Substitutions in a nanobody against a Burkholderiales hydrolase

A site that mixes oily side chains with charges of both signs poses a chemical problem: a binder must cover the nonpolar surface without leaving polar groups cut off from water and unpaired. The site studied here, on ADP-ribosyl-(dinitrogen reductase) hydrolase from Burkholderiales, was of this kind.

Target sequence: MLVISEKIRQKIGDPSHGSVTDREVRECFLNRCGRVVCDDREEHRTDPATVWFVAETHVGRLLKIVYVEDEENIYLKTAYPATKTIQDIFDLHGN

Starting nanobody: QVQLVESGGGPVEAGGSLRLSCAASGRTLSRYTIAWFRQAPGKEREFLSVLFLFVDMTSIADSVKGRFTMSRDPAKITVYLQMNGLKPEDTAVYYCAAVKDVTYKEGFLEEGYDDWGQGTQVTVSS

Structure prediction before any mutation:
Amino acid sequence: MLVISEKIRQKIGDPSHGSVTDREVRECFLNRCGRVVCDDREEHRTDPATVWFVAETHVGRLLKIVYVEDEENIYLKTAYPATKTIQDIFDLHGN
Amino acid sequence: QVQLVESGGGPVEAGGSLRLSCAASGRTLSRYTIAWFRQAPGKEREFLSVLFLFVDMTSIADSVKGRFTMSRDPAKITVYLQMNGLKPEDTAVYYCAAVKDVTYKEGFLEEGYDDWGQGTQVTVSS
Repeated sequence: MLVISEKIRQKIGDPSHGSVTDREVRECFLNRCGRVVCDDREEHRTDPATVWFVAETHVGRLLKIVYVEDEENIYLKTAYPATKTIQDIFDLHGN
Repeated sequence: QVQLVESGGGPVEAGGSLRLSCAASGRTLSRYTIAWFRQAPGKEREFLSVLFLFVDMTSIADSVKGRFTMSRDPAKITVYLQMNGLKPEDTAVYYCAAVKDVTYKEGFLEEGYDDWGQGTQVTVSS
């Protein structure tokens, strides 16, 4: 189950963070290619590990989606518009 | 693999209502997509509705929109198809189907589904 807490919803919806809606995040999960990038750098390492991907909303808005997963759920950590640099990193390092 | 058991079918008069249930069991069901299809005698299997359980989003086929509604029990892994205003042409075997990690477009196609229930018969009399 995809879980988006109220705190996360308010954060991603803030105009300074890219005005990302709950629906846009859900659309990106439906449109994902299945590849992810693990953020296992020591200063950002988490347990469970944080992963991210890039995908489009149904109208073509390109977002970076960051989450953690346990056995039953995926927890959104953040989402924001994907820059060209983020897209290139995803294309190169996504597994 | 997920196991699916449909129930709630049976005879009903035209204009009546039925609620079909699909009980799903298996691991990591929250990542599954569950759909209702039906097959009338001599016809191909027809998409009716889909629940992308992972993101809690639904879609309903235009042919039944306004009459059929898909829902789920948040406490259990059971999905429902509420059918109102039933007509004789709704007579069919109704199937639920499931797949893990499907893309949006594949969720509308019978070929996108790996696991199928045995079906439940709905018979609408005039």

Residues are numbered sequentially along each chain, not by an antibody scheme. The target presented a helix bearing Arg26, Phe29 and Leu30, a nearby Arg32, strand residues Met1, Leu2 and Ile74, and an acidic stretch from Glu69 to Glu72. Every structure and effect on binding described here was computed, not measured. Each design was made from the current lead, initially the starting nanobody, and replaced it only if predicted to be better.

1. F54W enlarged the binder's Phe54, a CDR2 residue that lay against target Met1, Leu2, Phe29 and Ile74 and shared a backbone hydrogen bond with Leu2. With this substitution, the target was predicted to be held about equally tightly. Trp54 kept the backbone bond and rested on target Phe29, Leu30 and Ile74, while the binder's Ser30 and Arg31 gained contacts. The larger ring apparently traded some nonpolar contacts for others of similar worth.

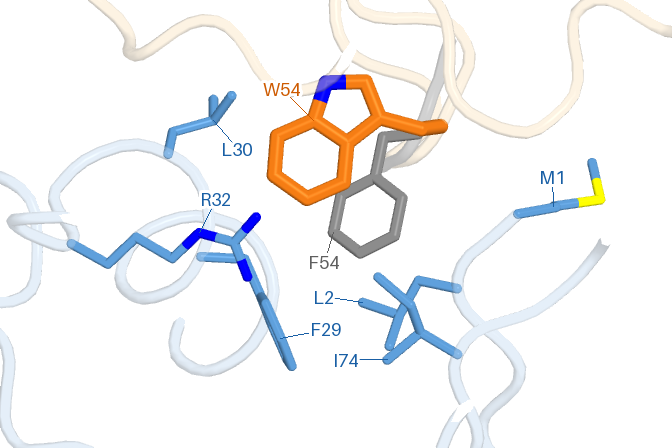
F54W near target Met1, Leu2, Phe29, Leu30 and Ile74, with the old side chain gray, the new one orange and target residues blue. The close-ups each come from a single predicted structure, whose polar contacts are dashed; a bond that most other predictions lack is treated as absent in the text.

2. R27K/D56T/Y104P changed the binder's Arg27 and Asp56, which had no lasting contacts, and Tyr104 in CDR3, which leaned on target Leu30 and His58. In this binder, the substitutions reduced predicted binding. No reliable bound arrangement emerged. Proline restricts the backbone and lacks an amide hydrogen, so it may have distorted CDR3, although its effect was not isolated.

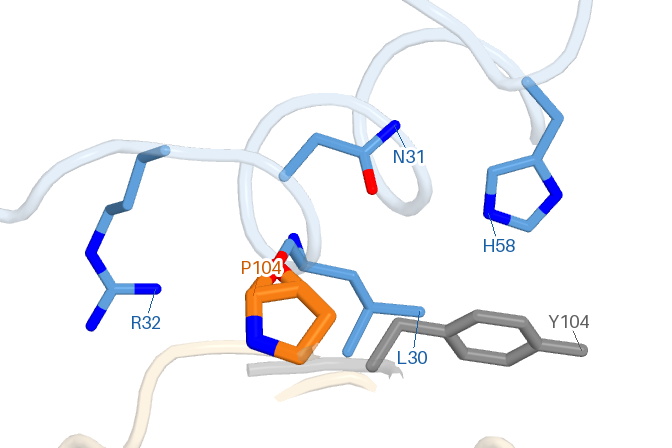
Y104P beside target Leu30, Asn31, Arg32 and His58.

3. R31L/F52I/L53V replaced Arg31 in CDR1, which formed a salt bridge with target Glu69 but sat near the like charge of target Arg32. In CDR2, Phe52 had covered target Leu30, and Leu53 had grazed target Met1. For this variant, the computed strength of binding shrank. The nanobody could not be placed with confidence, and the loss of the ring, the salt bridge or both may have been responsible.

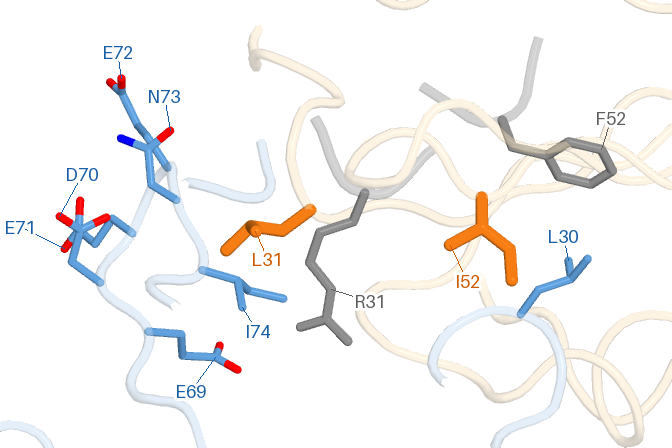
R31L and F52I with target Leu30 and the stretch from Glu69 to Ile74.

4. T28G/F54H/V55L altered the binder's Thr28, which brushed target Glu71, Phe54 on its nonpolar patch, and Val55, which fitted against target Arg26 and Leu30 and bonded to Arg26 through its backbone. Given these substitutions, the binder was expected to bind the target worse. Its position became uncertain. A looser CDR1, a more polar ring or a bulkier residue at 55 could each have contributed.

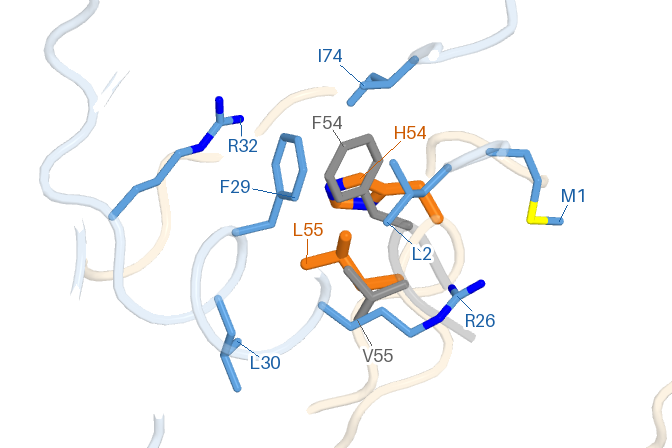
V55L and F54H among target Met1, Leu2, Arg26, Phe29 and Leu30.

5. F52L, on its own, exchanged the CDR2 ring that covered target Leu30 for a smaller, branched side chain. It rendered the modelled binder less sticky toward the target, with no dependable pose. Since leucine is also hydrophobic, the position probably needed the reach or flat face of an aromatic ring.

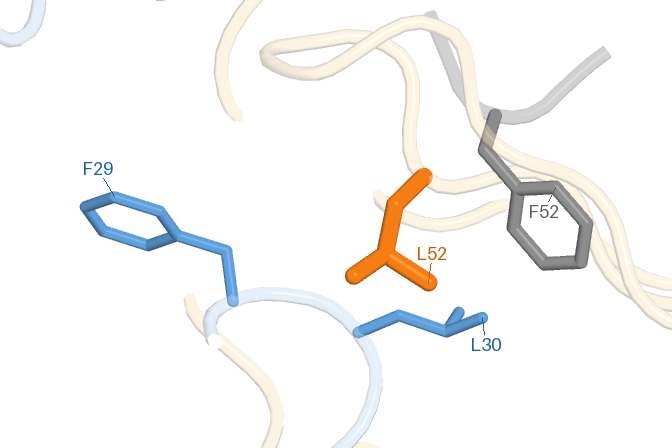
F52L beside target Phe29 and Leu30.

6. L53Y put an aromatic residue in place of the binder's Leu53, which only grazed target Met1. With it, the predicted grip on the target stayed about the same. Tyr53 found no steady partner, and the binder's Ser30 lost its hydrogen bond to the backbone of target Glu72. Position 53 seemed to contribute little, despite lying between contact residues.

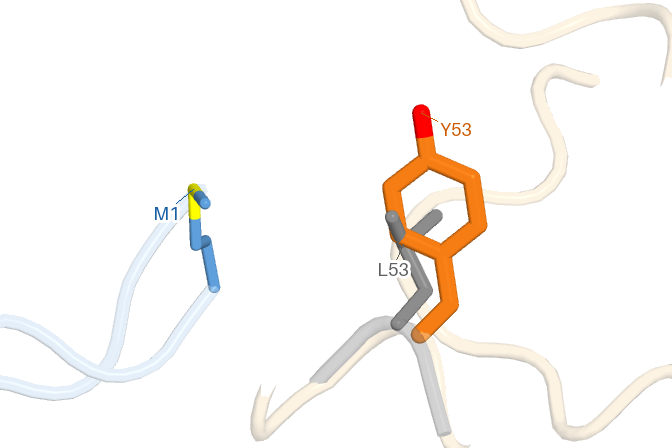
L53Y near target Met1.

7. D101N removed the charge from Asp101 in CDR3, which lightly touched target Arg32. In this binder, the substitution did not appreciably alter computed binding. Asn101 made no lasting contact, and the bond from binder Ser30 to target Glu72 was again lost. The nearby opposite charges had evidently added little, as is common when water screens them.

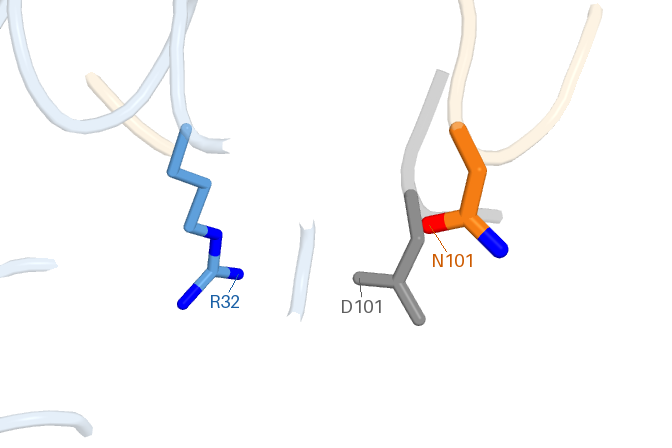
D101N near target Arg32.

8. L53F/T103W/Y104S enlarged the binder's Leu53 and Thr103, which skimmed target Met1 and Leu30 respectively, and shortened Tyr104, which rested on target Leu30 and His58. The predicted strength of binding fell, and no trustworthy complex resulted. Because position 53 had accepted a ring, crowding by tryptophan or lost nonpolar contact at 104 seemed the likelier cause.

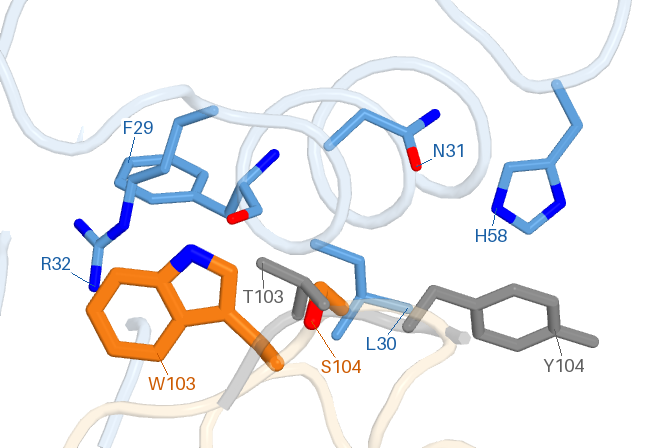
T103W and Y104S, laid onto the earlier design's pose, with target Phe29, Leu30, Arg32 and His58.

9. R31Y/F52Y/F54Y placed tyrosines at the binder's Arg31, the partner of target Glu69, and at Phe52 and Phe54, which covered target Leu30 and the patch around Phe29. So changed, the binder was expected to bind much as before. Tyr31 lay against target Glu72 and bonded to the backbone of Asn73, while Tyr52 stayed on target Leu30. Tyr54 kept its backbone bond and its contact with target Phe29, adding a hydrogen bond to target Arg32. New contacts may have offset the lost salt bridge, and position 52 still had a ring.

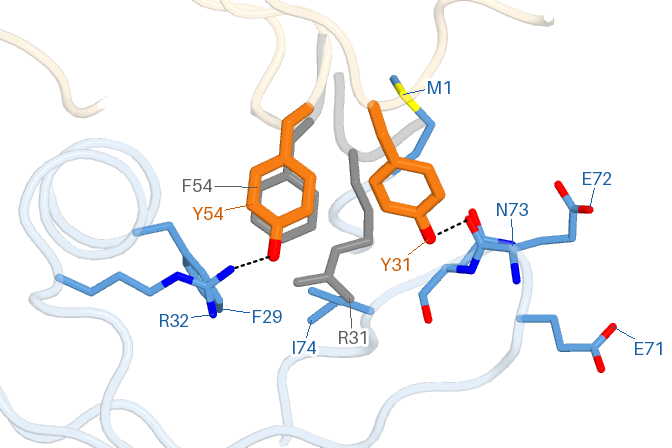
F54Y and R31Y with target Phe29, Arg32, Glu72 and Asn73.

10. V55F introduced a large ring where the binder's compact Val55 met target Arg26 and Leu30. This left the binder less sticky in the prediction, without a well-defined pose. Space against the helix was probably limited, and extra bulk may have disturbed the backbone bond to target Arg26.

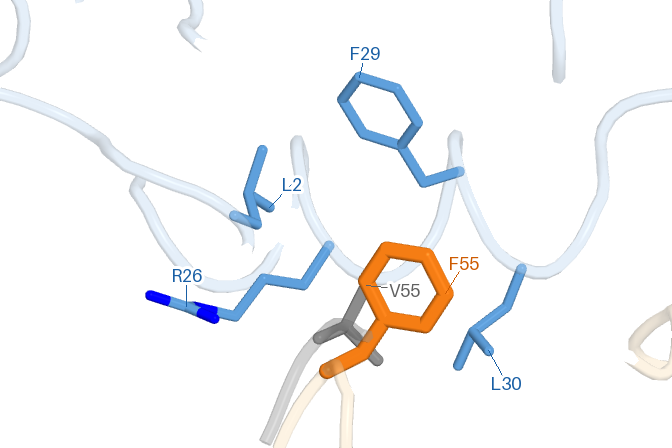
V55F among target Leu2, Arg26, Phe29 and Leu30.

11. R27F/T28N/F52L changed the binder's unengaged Arg27, Thr28 at the edge of target Glu71, and Phe52 over target Leu30. With these substitutions, the target was predicted to be held more weakly. New contacts could not be assigned reliably. F52L had been harmful alone and could account for the result, with no sign of rescue by the CDR1 changes.

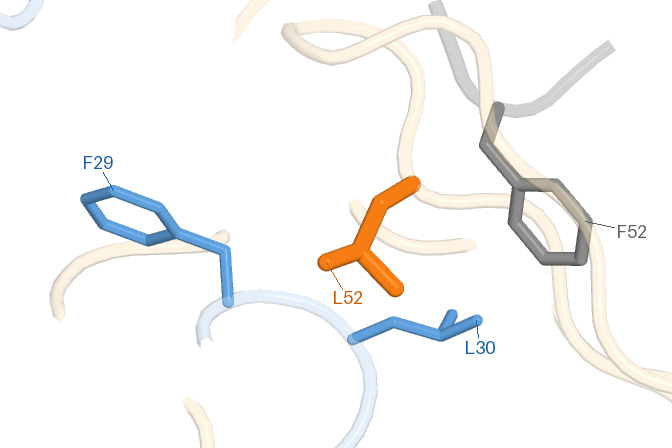
F52L with target Phe29 and Leu30.

12. T28E/S30H/F52N again altered the binder residues beside target Glu71 and Leu30, together with Ser30, which touched target Met1 and bonded to the backbone of Glu72. The combination reduced modelled binding and gave no convincing placement. Losing the ring at 52 was a plausible cause, though glutamate near an acidic loop and a bulkier residue at 30 may also have hurt.

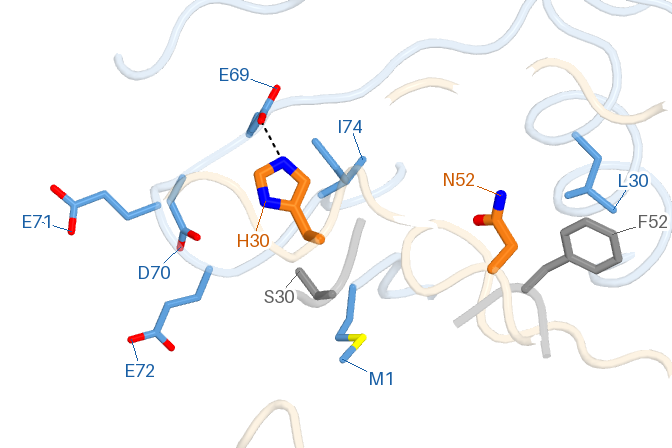
S30H and F52N with target Met1, Leu30, Glu69 and Glu72.

13. K100R/V102L/Y104I reworked CDR3, where Lys100 and Val102 had no steady contacts and Tyr104 lay on target Leu30 and His58. For this variant, the predicted strength of binding grew, and it became the current lead. Arg100 bonded to the backbone of target Glu71, Leu102 brushed target Arg32, and Ile104 both nestled against target Leu30 and shared a backbone hydrogen bond with it. In CDR1, Arg27 gained a salt bridge to target Glu71 and Thr28 settled on target Glu71 and Glu72, although Phe54 in CDR2 drew away from target Phe29 and Ile74. The nanobody seemed to have reseated itself, and no single substitution could be credited.

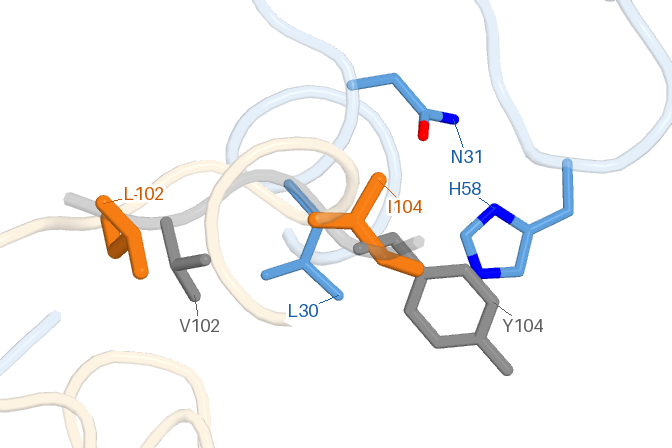
Y104I and V102L with target Leu30, Asn31 and His58.

14. T28E/F52D/F54W changed the binder's Thr28, now against target Glu71 and Glu72, Phe52 on target Leu30, and Phe54, which retained its backbone bond to target Leu2. Given this set, the binder was expected to bind far worse. No credible pose remained. Likely reasons were charge repulsion at 28 and an acid replacing the ring over a nonpolar residue, since F54W alone had been tolerated earlier.

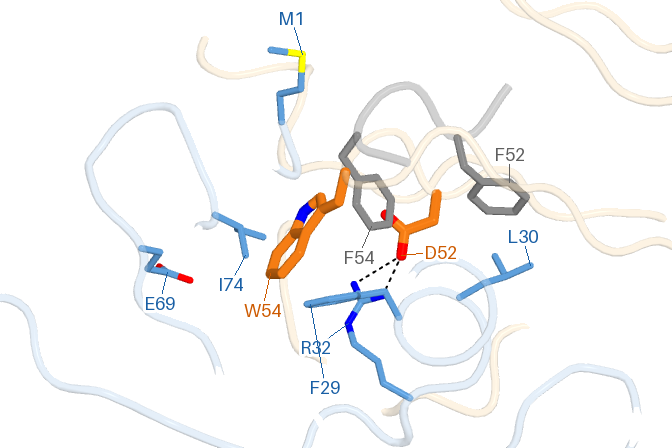
F54W and F52D with target Met1, Phe29, Leu30 and Ile74.

15. L53G/R100Y/D101E replaced the binder's Leu53, marginally touching target Met1, Arg100, bonded to target Glu71, and Asp101, whose backbone now bonded to target Arg32. These substitutions rendered the modelled binder far less sticky. With its placement unresolved, contacts offered no explanation. Glycine may have loosened CDR2, or the other changes may have reshaped CDR3.

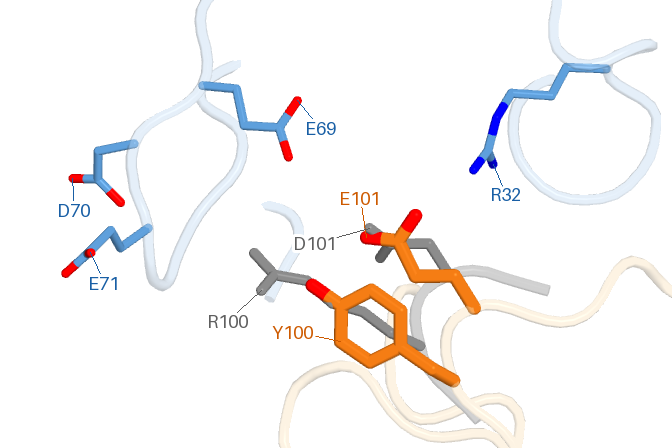
D101E and R100Y near target Arg32, Glu69, Asp70 and Glu71.

16. V99G/L109R/E111G changed Val99, Leu109 and Glu111 in CDR3, none of which steadily touched the target. With them, the target was predicted to be held more tightly, and this design became the current lead. The new residues made no steady contact either, but the binder's Phe54 returned to target Phe29. An indirect effect on loop shape or charge was possible, though the contacts did not establish one.

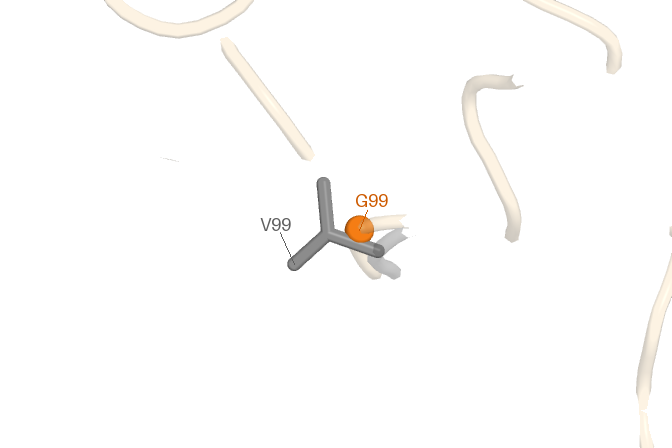
V99G, with no target residue close enough to be drawn.

17. T33S removed a methyl group from Thr33 in CDR1, which had no lasting contact with the target. In this binder, the substitution boosted computed binding and was carried into the current lead. Ser33 also lacked a target partner, so the contacts did not explain the gain. The smaller side chain may have let neighbouring loops settle differently.

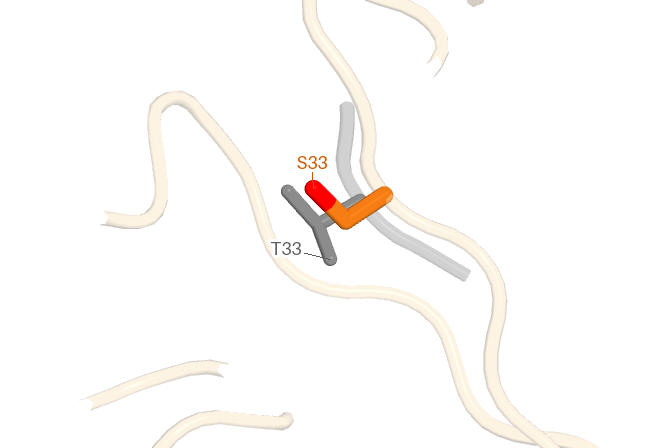
T33S, with no target residue near enough to appear.

18. S30N/F54A/R100G altered the binder's Ser30, bonded to the backbones of target Met1 and Glu72, Phe54, by now against target Met1, Phe29 and Ile74, and Arg100, bonded to target Glu71. The predicted strength of binding persisted at about the same level, so the current lead stayed. Asn30 merely touched target Met1, Ala54 kept only the backbone bond to target Leu2, and Gly100 had no partner. CDR1 lost contacts with target Glu71, but binder Val55 reached target Phe29 and binder Asp101 formed a salt bridge with target Arg32. These gains may have compensated, and the backbone at 54 perhaps mattered more than its ring.

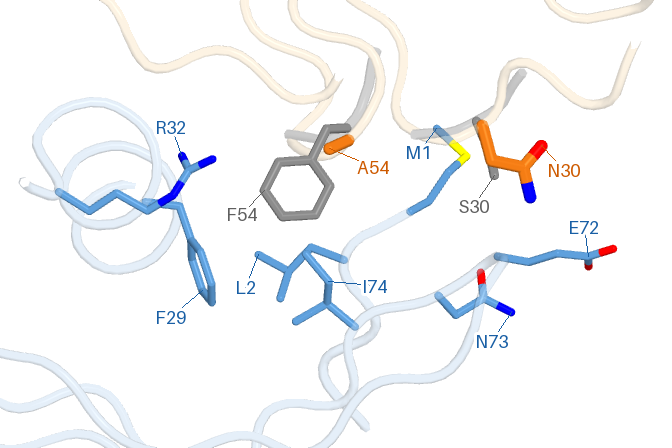
F54A and S30N with target Met1, Leu2, Phe29, Glu72 and Ile74.

The best overall was design 17, which carried T33S/V99G/K100R/V102L/Y104I/L109R/E111G and was predicted, with a confidently modelled interface, to bind far better than the starting nanobody.

Final sequence: QVQLVESGGGPVEAGGSLRLSCAASGRTLSRYSIAWFRQAPGKEREFLSVLFLFVDMTSIADSVKGRFTMSRDPAKITVYLQMNGLKPEDTAVYYCAAGRDLTIKEGFREGGYDDWGQGTQVTVSS

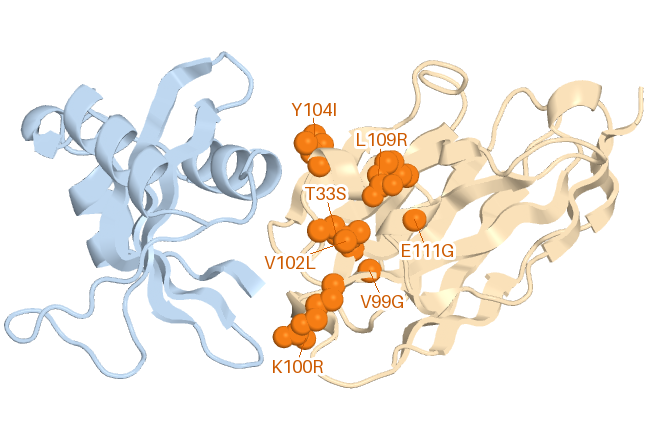
The whole final complex, with the target pale blue, the binder pale orange and side chains that differ from the start as orange spheres.

The predictions favored a binder that surrounded target Leu30 with nonpolar side chains, here Phe52, Val55, Met57 and Ile104. Binder position 52 appeared to need an aromatic ring and position 55 a compact side chain. Isoleucine at 104, which also made a backbone bond, belonged to an improved design, whereas proline and serine appeared only in poorer ones. Position 54 was more permissive, keeping its backbone bond to target Leu2 as tryptophan or, alongside other substitutions, as tyrosine or alanine.

Along the target's acidic stretch, the favored design offered Arg27, Arg31 and Arg100, supported by the small polar Thr28 and Ser30, although some of these contacts could be traded for others. Serine at binder position 33 and the combined changes at 99, 109 and 111 helped without steady contact. Above all, the predictions argued against removing the ring at 52 or adding bulk at 55 and, less certainly, against placing acidic residues opposite target Leu30 or Glu71.